# Designing a nanobody against a Uma2 family endonuclease

The target is a Uma2 family endonuclease from Chloroflexota.

Target sequence: MSLVEWSRFAMAIQIEPAMTVSEYLEWEKRQEVRHEYIDGEIIEMTGGTRQHSEIMINLTLAIGRQLDDSPCGLQSSTMRVKIGQNRYVYPDLSAVCGEGLMEDERELTLLNPILVVEITSPSSLVYDRVDKFGFYFGVPSIETYLIVDQDRVRADICTRTDEGWLVRVFNHPEDVIPLTAIECELPLAQVYRGIAFARA

Starting nanobody, numbered sequentially along its chain: QVQLVESGGGLVQAGGSLRLSCAASRSDVRGDIMGWYRQAPGKQRELVADIRFGGRTNYADSVKGRFTIARDNAKNTAYLQMNSLKPEDTAVYYCNAAPNPAGEGGLWGQGTQVTVSS

Co-folded model of the target and the binder:
Amino acid sequence: MSLVEWSRFAMAIQIEPAMTVSEYLEWEKRQEVRHEYIDGEIIEMTGGTRQHSEIMINLTLAIGRQLDDSPCGLQSSTMRVKIGQNRYVYPDLSAVCGEGLMEDERELTLLNPILVVEITSPSSLVYDRVDKFGFYFGVPSIETYLIVDQDRVRADICTRTDEGWLVRVFNHPEDVIPLTAIECELPLAQVYRGIAFARA
Amino acid sequence: QVQLVESGGGLVQAGGSLRLSCAASRSDVRGDIMGWYRQAPGKQRELVADIRFGGRTNYADSVKGRFTIARDNAKNTAYLQMNSLKPEDTAVYYCNAAPNPAGEGGLWGQGTQVTVSS
Repeated sequence: MSLVEWSRFAMAIQIEPAMTVSEYLEWEKRQEVRHEYIDGEIIEMTGGTRQHSEIMINLTLAIGRQLDDSPCGLQSSTMRVKIGQNRYVYPDLSAVCGEGLMEDERELTLLNPILVVEITSPSSLVYDRVDKFGFYFGVPSIETYLIVDQDRVRADICTRTDEGWLVRVFNHPEDVIPLTAIECELPLAQVYRGIAFARA
Repeated sequence: QVQLVESGGGLVQAGGSLRLSCAASRSDVRGDIMGWYRQAPGKQRELVADIRFGGRTNYADSVKGRFTIARDNAKNTAYLQMNSLKPEDTAVYYCNAAPNPAGEGGLWGQGTQVTVSS
């Protein structure tokens, strides 16, 4: 795609999106399934696999147990997060330390997560590692973006530093992921406890 | 009601040191970004340093290597150690606790004067 063709495509998206932000926000309230909104495009969210569900529970327990006396708290995949002027997503897990700022009085959209977690599938792998990486790092409150593979032992942690972003890969069961931004640790063995990969 | 209480300001000779403290009275700002801003007469308020709940710091270029910010999350208190003070550091120093960087949506202390004489 040439630069001219890309520019026309981007302009067409802005002029003829499926909905404006305001239209998406009102329309989404009436839906039975959740939809992400990215620069005018509506993306329907599908249900997860068994592995996705079990990893979600493992993450929630492993992190949540450490937050009993913390000012930080977790939000589930039902919490919409604004990640740009024209971008709304539902991360698998997010965390807020201190006051959670909301876009509206009904508290339907979180503005200031400190941690965002995505559990990848084969169909979302590139999107999570490439597109969402760029989007999340544009949100000033986000200190950490964690990407957890559901079909192998692997997690990528992306952390904000003074000079940009540092990406680390953890892929051994004995690894412990530092979630320094919320004063937690995440043993990879707990993330994958009871998870069966590819074999019966 | 949450209040931010600054202390530790005063008059000091150039080359000296001061330590500022900022205590939050209650817990709903515990997870916030805590920081110090300063304002000299006739100038805009500017960031000096801030520190995230997890400890990541940010400093203005003019103070790097001379000032150190720290926080004690158990006491909900931030500290600014100011070494090698210069007359240019003279200002009112304000503590801030905010859910977002750059003090957005946050609470401000009433300020403490730092005066550096030559």

All structures and binding outcomes here are predictions from computed models of the complex, not measurements.

## Glycine 54 to aspartate, proline 101 to valine

In the binder's CDR2 loop, Gly54 grazes the target's Thr180 and Ala181, while Pro101 in CDR3 rests on target Pro140. This variant is predicted to bind much more weakly than the starting design, which remains the working design. No reliable pose emerges, so the cause can only be inferred: aspartate may crowd a spot where glycine fits, or valine may loosen a loop that proline stiffens.

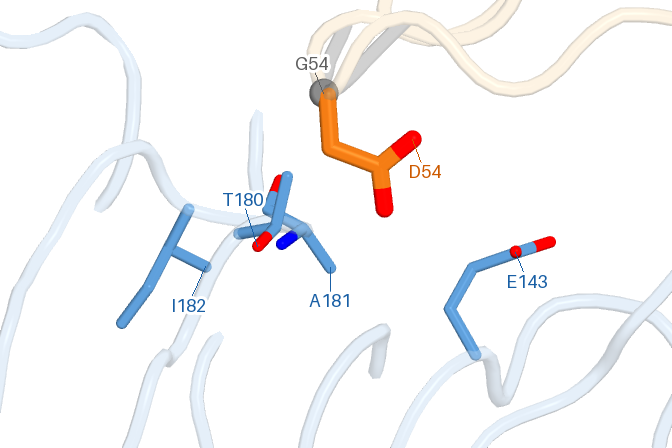
Glycine 54 to aspartate, overlaid on the earlier pose near target Thr180 and Ala181, with the old side chain gray, the new orange and target residues blue. The close-ups each come from a single predicted structure, whose polar contacts are dashed; the description keeps to bonds found in a majority of the models.

## Arginine 52 to glycine, proline 101 to alanine

The binder's Arg52, in CDR2, lies against target Glu143 and forms a salt bridge with it; Pro101 sits on target Pro140. Predicted binding is far weaker, with no dependable placement. Glycine cannot pair with a carboxylate and alanine offers less surface than proline, so either loss could be responsible.

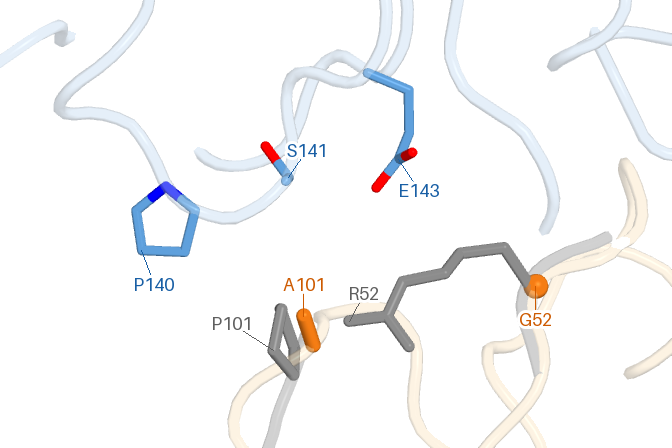
Arginine 52 to glycine and proline 101 to alanine, overlaid near target Pro140 and Glu143.

## Glycine 31 to phenylalanine, proline 99 to threonine

Gly31 in the binder's CDR1 brushes target Pro71, Cys97 and Gly98, and Pro99 in CDR3 leans on target Leu101. The variant is expected to bind much more weakly, and its position is uncertain. There may be no room for a ring at 31, or threonine may be a poorer partner for the nonpolar leucine.

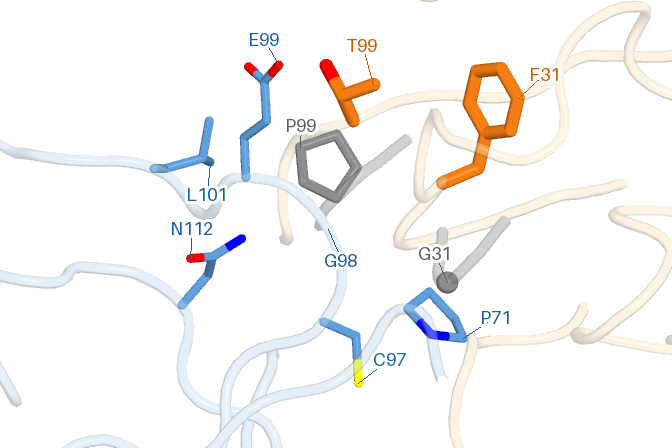
Glycine 31 to phenylalanine and proline 99 to threonine, with target Pro71, Cys97, Gly98 and Leu101.

## Arginine 30 to phenylalanine, glycine 54 to aspartate

The binder's Arg30, in CDR1, lies on target Pro71 and hydrogen bonds to the backbone of target Asp69. Gly54 sits at the edge of target Thr180 and Ala181. Modelled binding again falls sharply, without a credible pose. Phenylalanine's side chain cannot make that hydrogen bond, and Asp54 would put a negative charge near the target's Glu143.

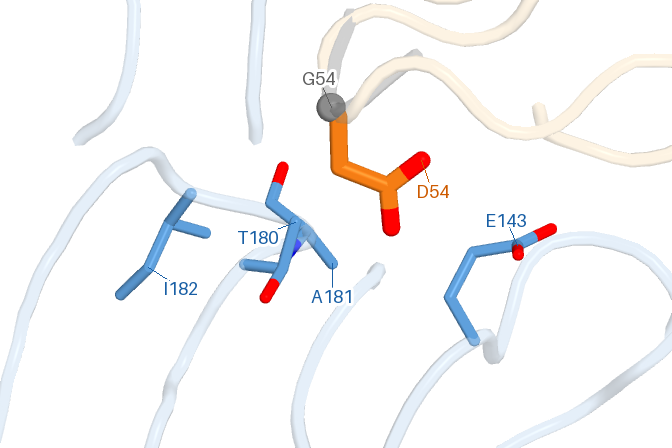
Glycine 54 to aspartate, overlaid near target Glu143, Thr180 and Ala181.

## Arginine 30 to alanine, phenylalanine 53 to alanine

Arg30 contacts target Asp69 and Pro71, while Phe53 in the binder's CDR2 nestles against target Pro71, Cys72, Ile182 and Glu183. Trimming both gives much weaker predicted binding and no settled complex. Two methyl groups probably leave this largely nonpolar patch uncovered.

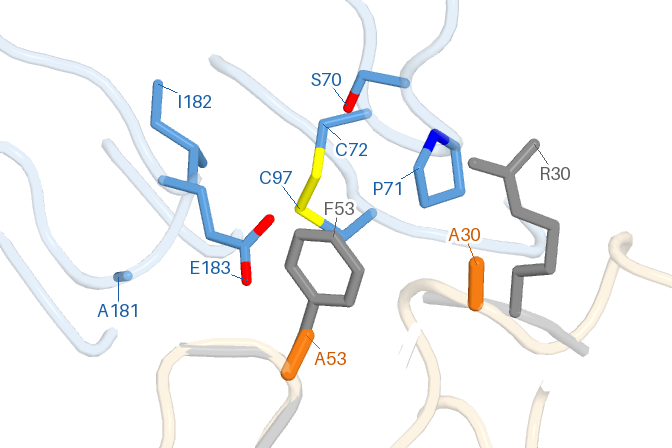
Arginine 30 and phenylalanine 53 to alanine, overlaid near target Pro71, Cys72, Ile182 and Glu183.

## Arginine 30 to leucine, proline 99 to glycine

These substitutions replace the binder side chains resting on target Pro71 and Leu101, respectively. The variant is predicted to bind far more weakly and cannot be placed reliably. Leucine lacks arginine's reach and polar tip, while glycine gives up a nonpolar contact and may make CDR3 too flexible.

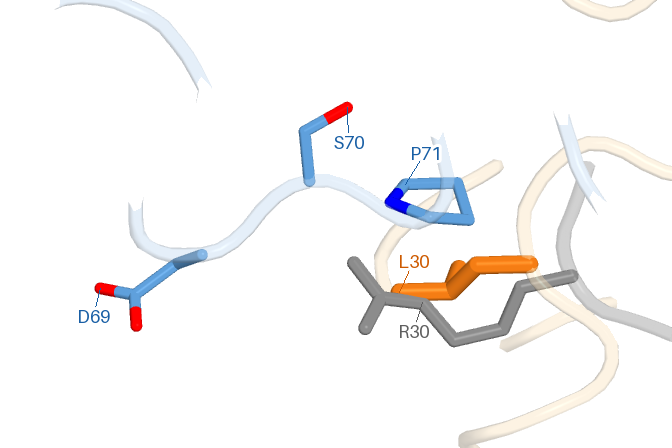
Arginine 30 to leucine, overlaid near target Asp69, Ser70 and Pro71.

## Arginine 52 to glycine, arginine 56 to glutamine

Both CDR2 arginines form salt bridges with target Glu143. Arg56 also pairs with target Asp162 and lies against target Arg160, despite their like charges. Computed binding is much weaker, with no trustworthy pose. Removing both positive charges probably costs more at this acidic patch than is gained by easing the repulsion.

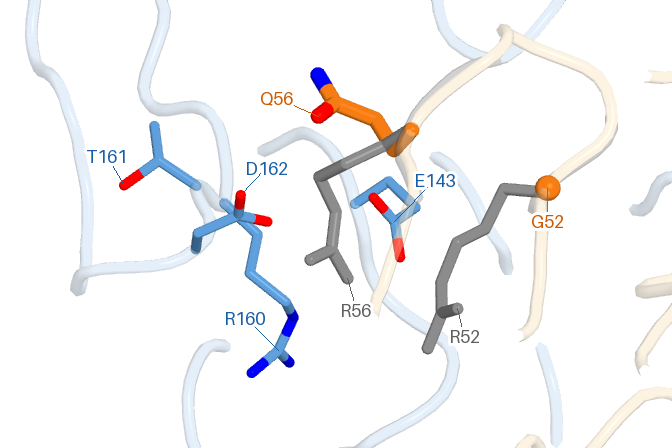
Arginine 52 to glycine and arginine 56 to glutamine, overlaid near target Glu143, Arg160 and Asp162.

## Alanine 102 to glycine, glycine 105 to asparagine

Neither of these CDR3 residues makes lasting contact with the target. The variant is predicted to bind more tightly and becomes the working design, carrying both substitutions forward. Gly102 still makes no steady contact, and Asn105 only skims target Leu101. So little contact does not explain the gain, which might come from a change in loop shape.

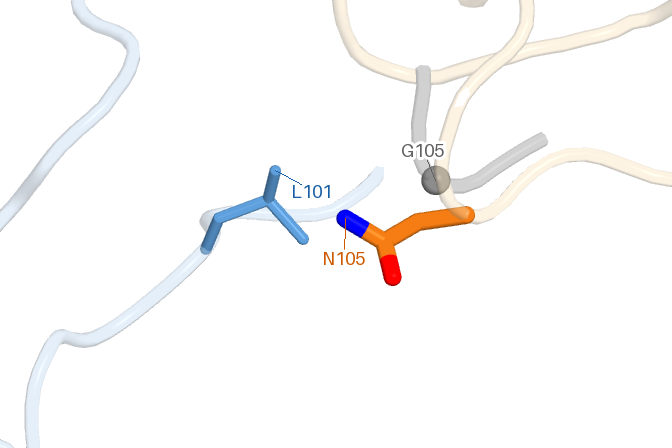
Glycine 105 to asparagine, beside target Leu101.

## Aspartate 32 to tyrosine, asparagine 105 to glutamine

Asp32 in the binder's CDR1 lightly touches target Gly98 and Glu99, and Asn105 skims target Leu101. Predicted binding is much tighter, and both substitutions join the working design.

Tyr32 lies against target Gly98 and Glu99 and hydrogen bonds to the latter's backbone, while Gln105 still only grazes Leu101. Two backbone-to-backbone hydrogen bonds also appear, from binder Asp28 to target Glu99 and from binder Arg30 to target Gly98, as Arg30 loses its bond to Asp69. Replacing a negative charge beside a glutamate with a ring that can hydrogen bond plausibly lets CDR1 settle onto this target loop, although Tyr32 is not tested alone.

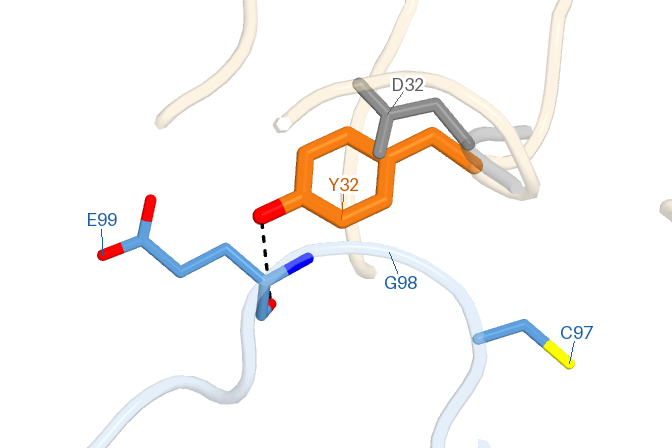
Aspartate 32 to tyrosine, with target Cys97, Gly98 and Glu99.

## Aspartate 28 to tyrosine, proline 101 to phenylalanine

The binder's Asp28 now rests against target Glu99, bonded backbone to backbone, and Pro101 still meets target Pro140. Against the updated working design, this variant is predicted to bind much more weakly, and no clear pose forms. Tyrosine could in principle keep the backbone bond, but either bulky ring may distort its loop.

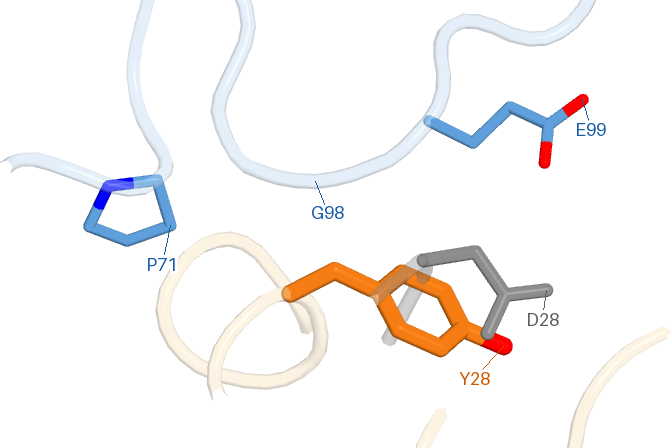
Aspartate 28 to tyrosine, overlaid near target Pro71, Gly98 and Glu99.

## Arginine 56 to aspartate, asparagine 100 to tyrosine

The binder's Arg56 bridges target Glu143 and Asp162 and lies along Arg160 and Thr161. Asn100 in CDR3 brushes target Leu101, Asn112, Pro140 and Ser141. Expected binding drops steeply, leaving no reliable pose. Aspartate would face two carboxylates, probably trading attraction for repulsion, and tyrosine may be too large for position 100.

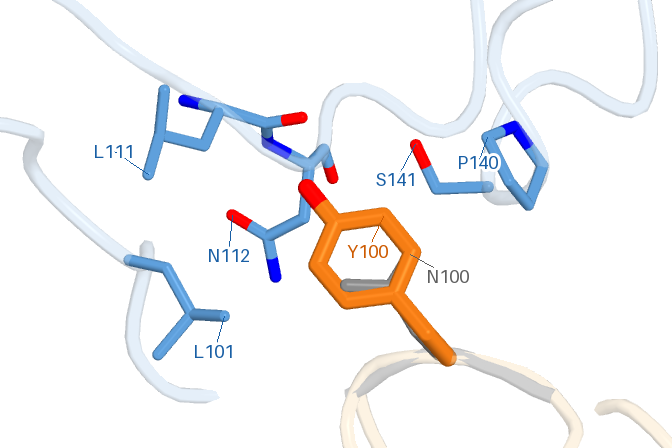
Asparagine 100 to tyrosine, overlaid near target Leu101, Asn112, Pro140 and Ser141.

## Tyrosine 32 to tryptophan, phenylalanine 53 to tyrosine

The binder's Tyr32 covers target Gly98 and Glu99, and Phe53 sits against target Pro71, Cys72, Ile182 and Glu183. Predicted binding is about the same, so the working design stays as it is. Trp32 keeps the same packing and a hydrogen bond to the Glu99 backbone; Tyr53 keeps its neighbours and adds a hydrogen bond to Glu183. Both sites seem to accept another aromatic ring. The extra bond brings no net gain, perhaps because it only replaces one to water.

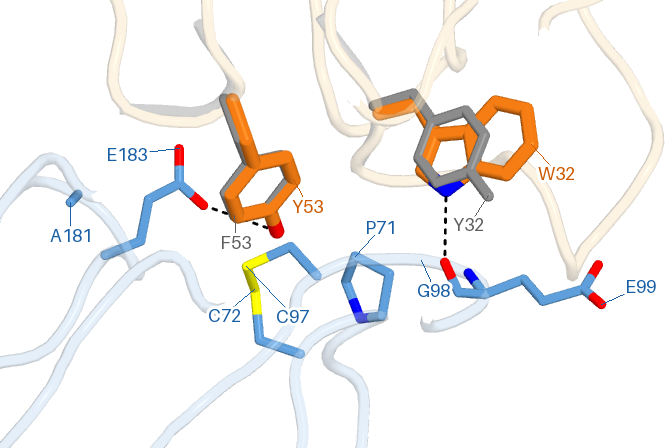
Tyrosine 32 to tryptophan and phenylalanine 53 to tyrosine, with target Pro71, Cys72, Gly98, Glu99 and Glu183.

## Arginine 52 to glycine, proline 101 to serine

The binder's Arg52 pairs with target Glu143, and Pro101 leans on target Pro140. The variant is predicted to bind far more weakly, with no convincing placement. Even with Tyr32 present, the interface seems unable to spare both the salt bridge and the proline contact.

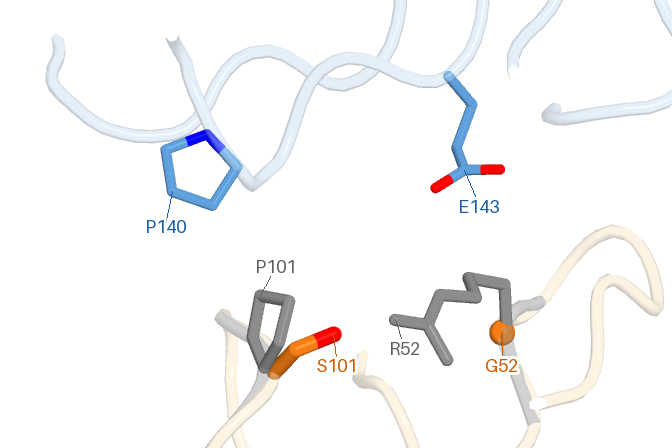
Arginine 52 to glycine and proline 101 to serine, overlaid near target Pro140 and Glu143.

## Arginine 52 to asparagine, phenylalanine 53 to lysine

These CDR2 neighbours contact target Glu143 and the patch around target Cys72 and Ile182, respectively. Much weaker binding is predicted, and the pose is unresolved. Asparagine is too short and neutral to stand in for arginine, and lysine is probably a poor replacement for a ring on a mostly nonpolar surface.

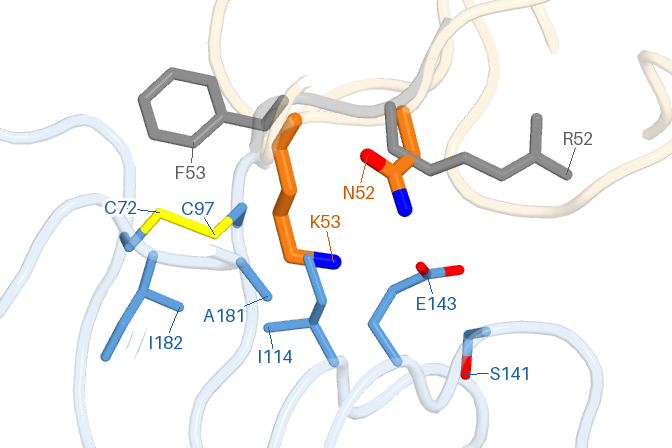
Arginine 52 to asparagine and phenylalanine 53 to lysine, overlaid near target Cys72, Glu143 and Ile182.

## Threonine 57 to glutamate, proline 99 to aspartate

Thr57 in the binder's CDR2 just reaches target Asp162, while Pro99 rests on target Leu101. Modelled binding is far weaker, with no dependable pose, and neither substitution is kept. Glu57 may repel Asp162, and Asp99 would set a charge against a leucine.

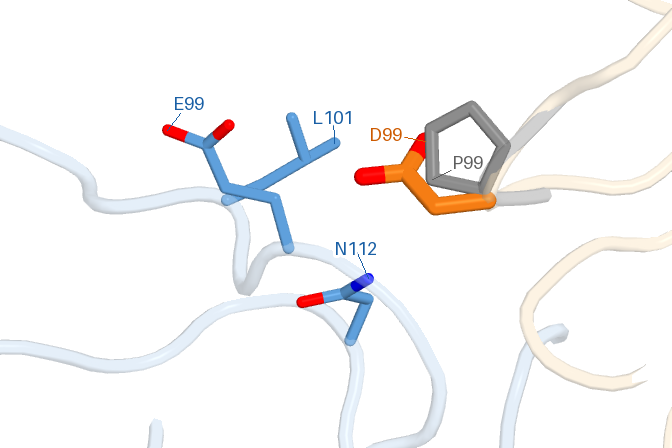
Proline 99 to aspartate, overlaid near target Glu99, Leu101 and Asn112.

## The final design and what the target favors

The best design overall carries aspartate 32 to tyrosine, alanine 102 to glycine and glycine 105 to glutamine. It is predicted to bind much more tightly than the starting nanobody, in a confidently modelled pose.

Final sequence: QVQLVESGGGLVQAGGSLRLSCAASRSDVRGYIMGWYRQAPGKQRELVADIRFGGRTNYADSVKGRFTIARDNAKNTAYLQMNSLKPEDTAVYYCNAAPNPGGEQGLWGQGTQVTVSS

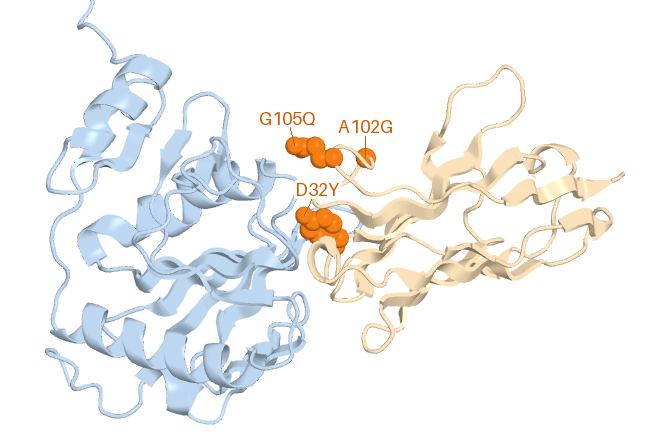
The final complex, with the target pale blue, the binder pale orange and side chains that differ from the start as orange spheres.

Because substitutions always come in pairs, each position's role is an inference. In the binder's CDR1, the predictions favor an aromatic hydrogen-bond donor at 32 against target Gly98 and Glu99, supported by backbone bonds from Asp28 and Arg30, with Arg30 also covering target Pro71. In CDR2, they favor arginines at 52 and 56 for the target's Glu143 and Asp162, and an aromatic ring at 53 against target Pro71, Cys72 and Ile182. The binder's framework Asn73 adds a hydrogen bond to target Glu183. In CDR3, prolines at 99 and 101 suit target Leu101 and Pro140, while Gly102 and Gln105 accompany predicted gains with little direct contact.

The predictions argue against replacing the three contacting arginines or either proline, removing the ring at 53, adding acidic side chains at 54, 56 or 57, and placing bulky rings at 28, 31 or 100.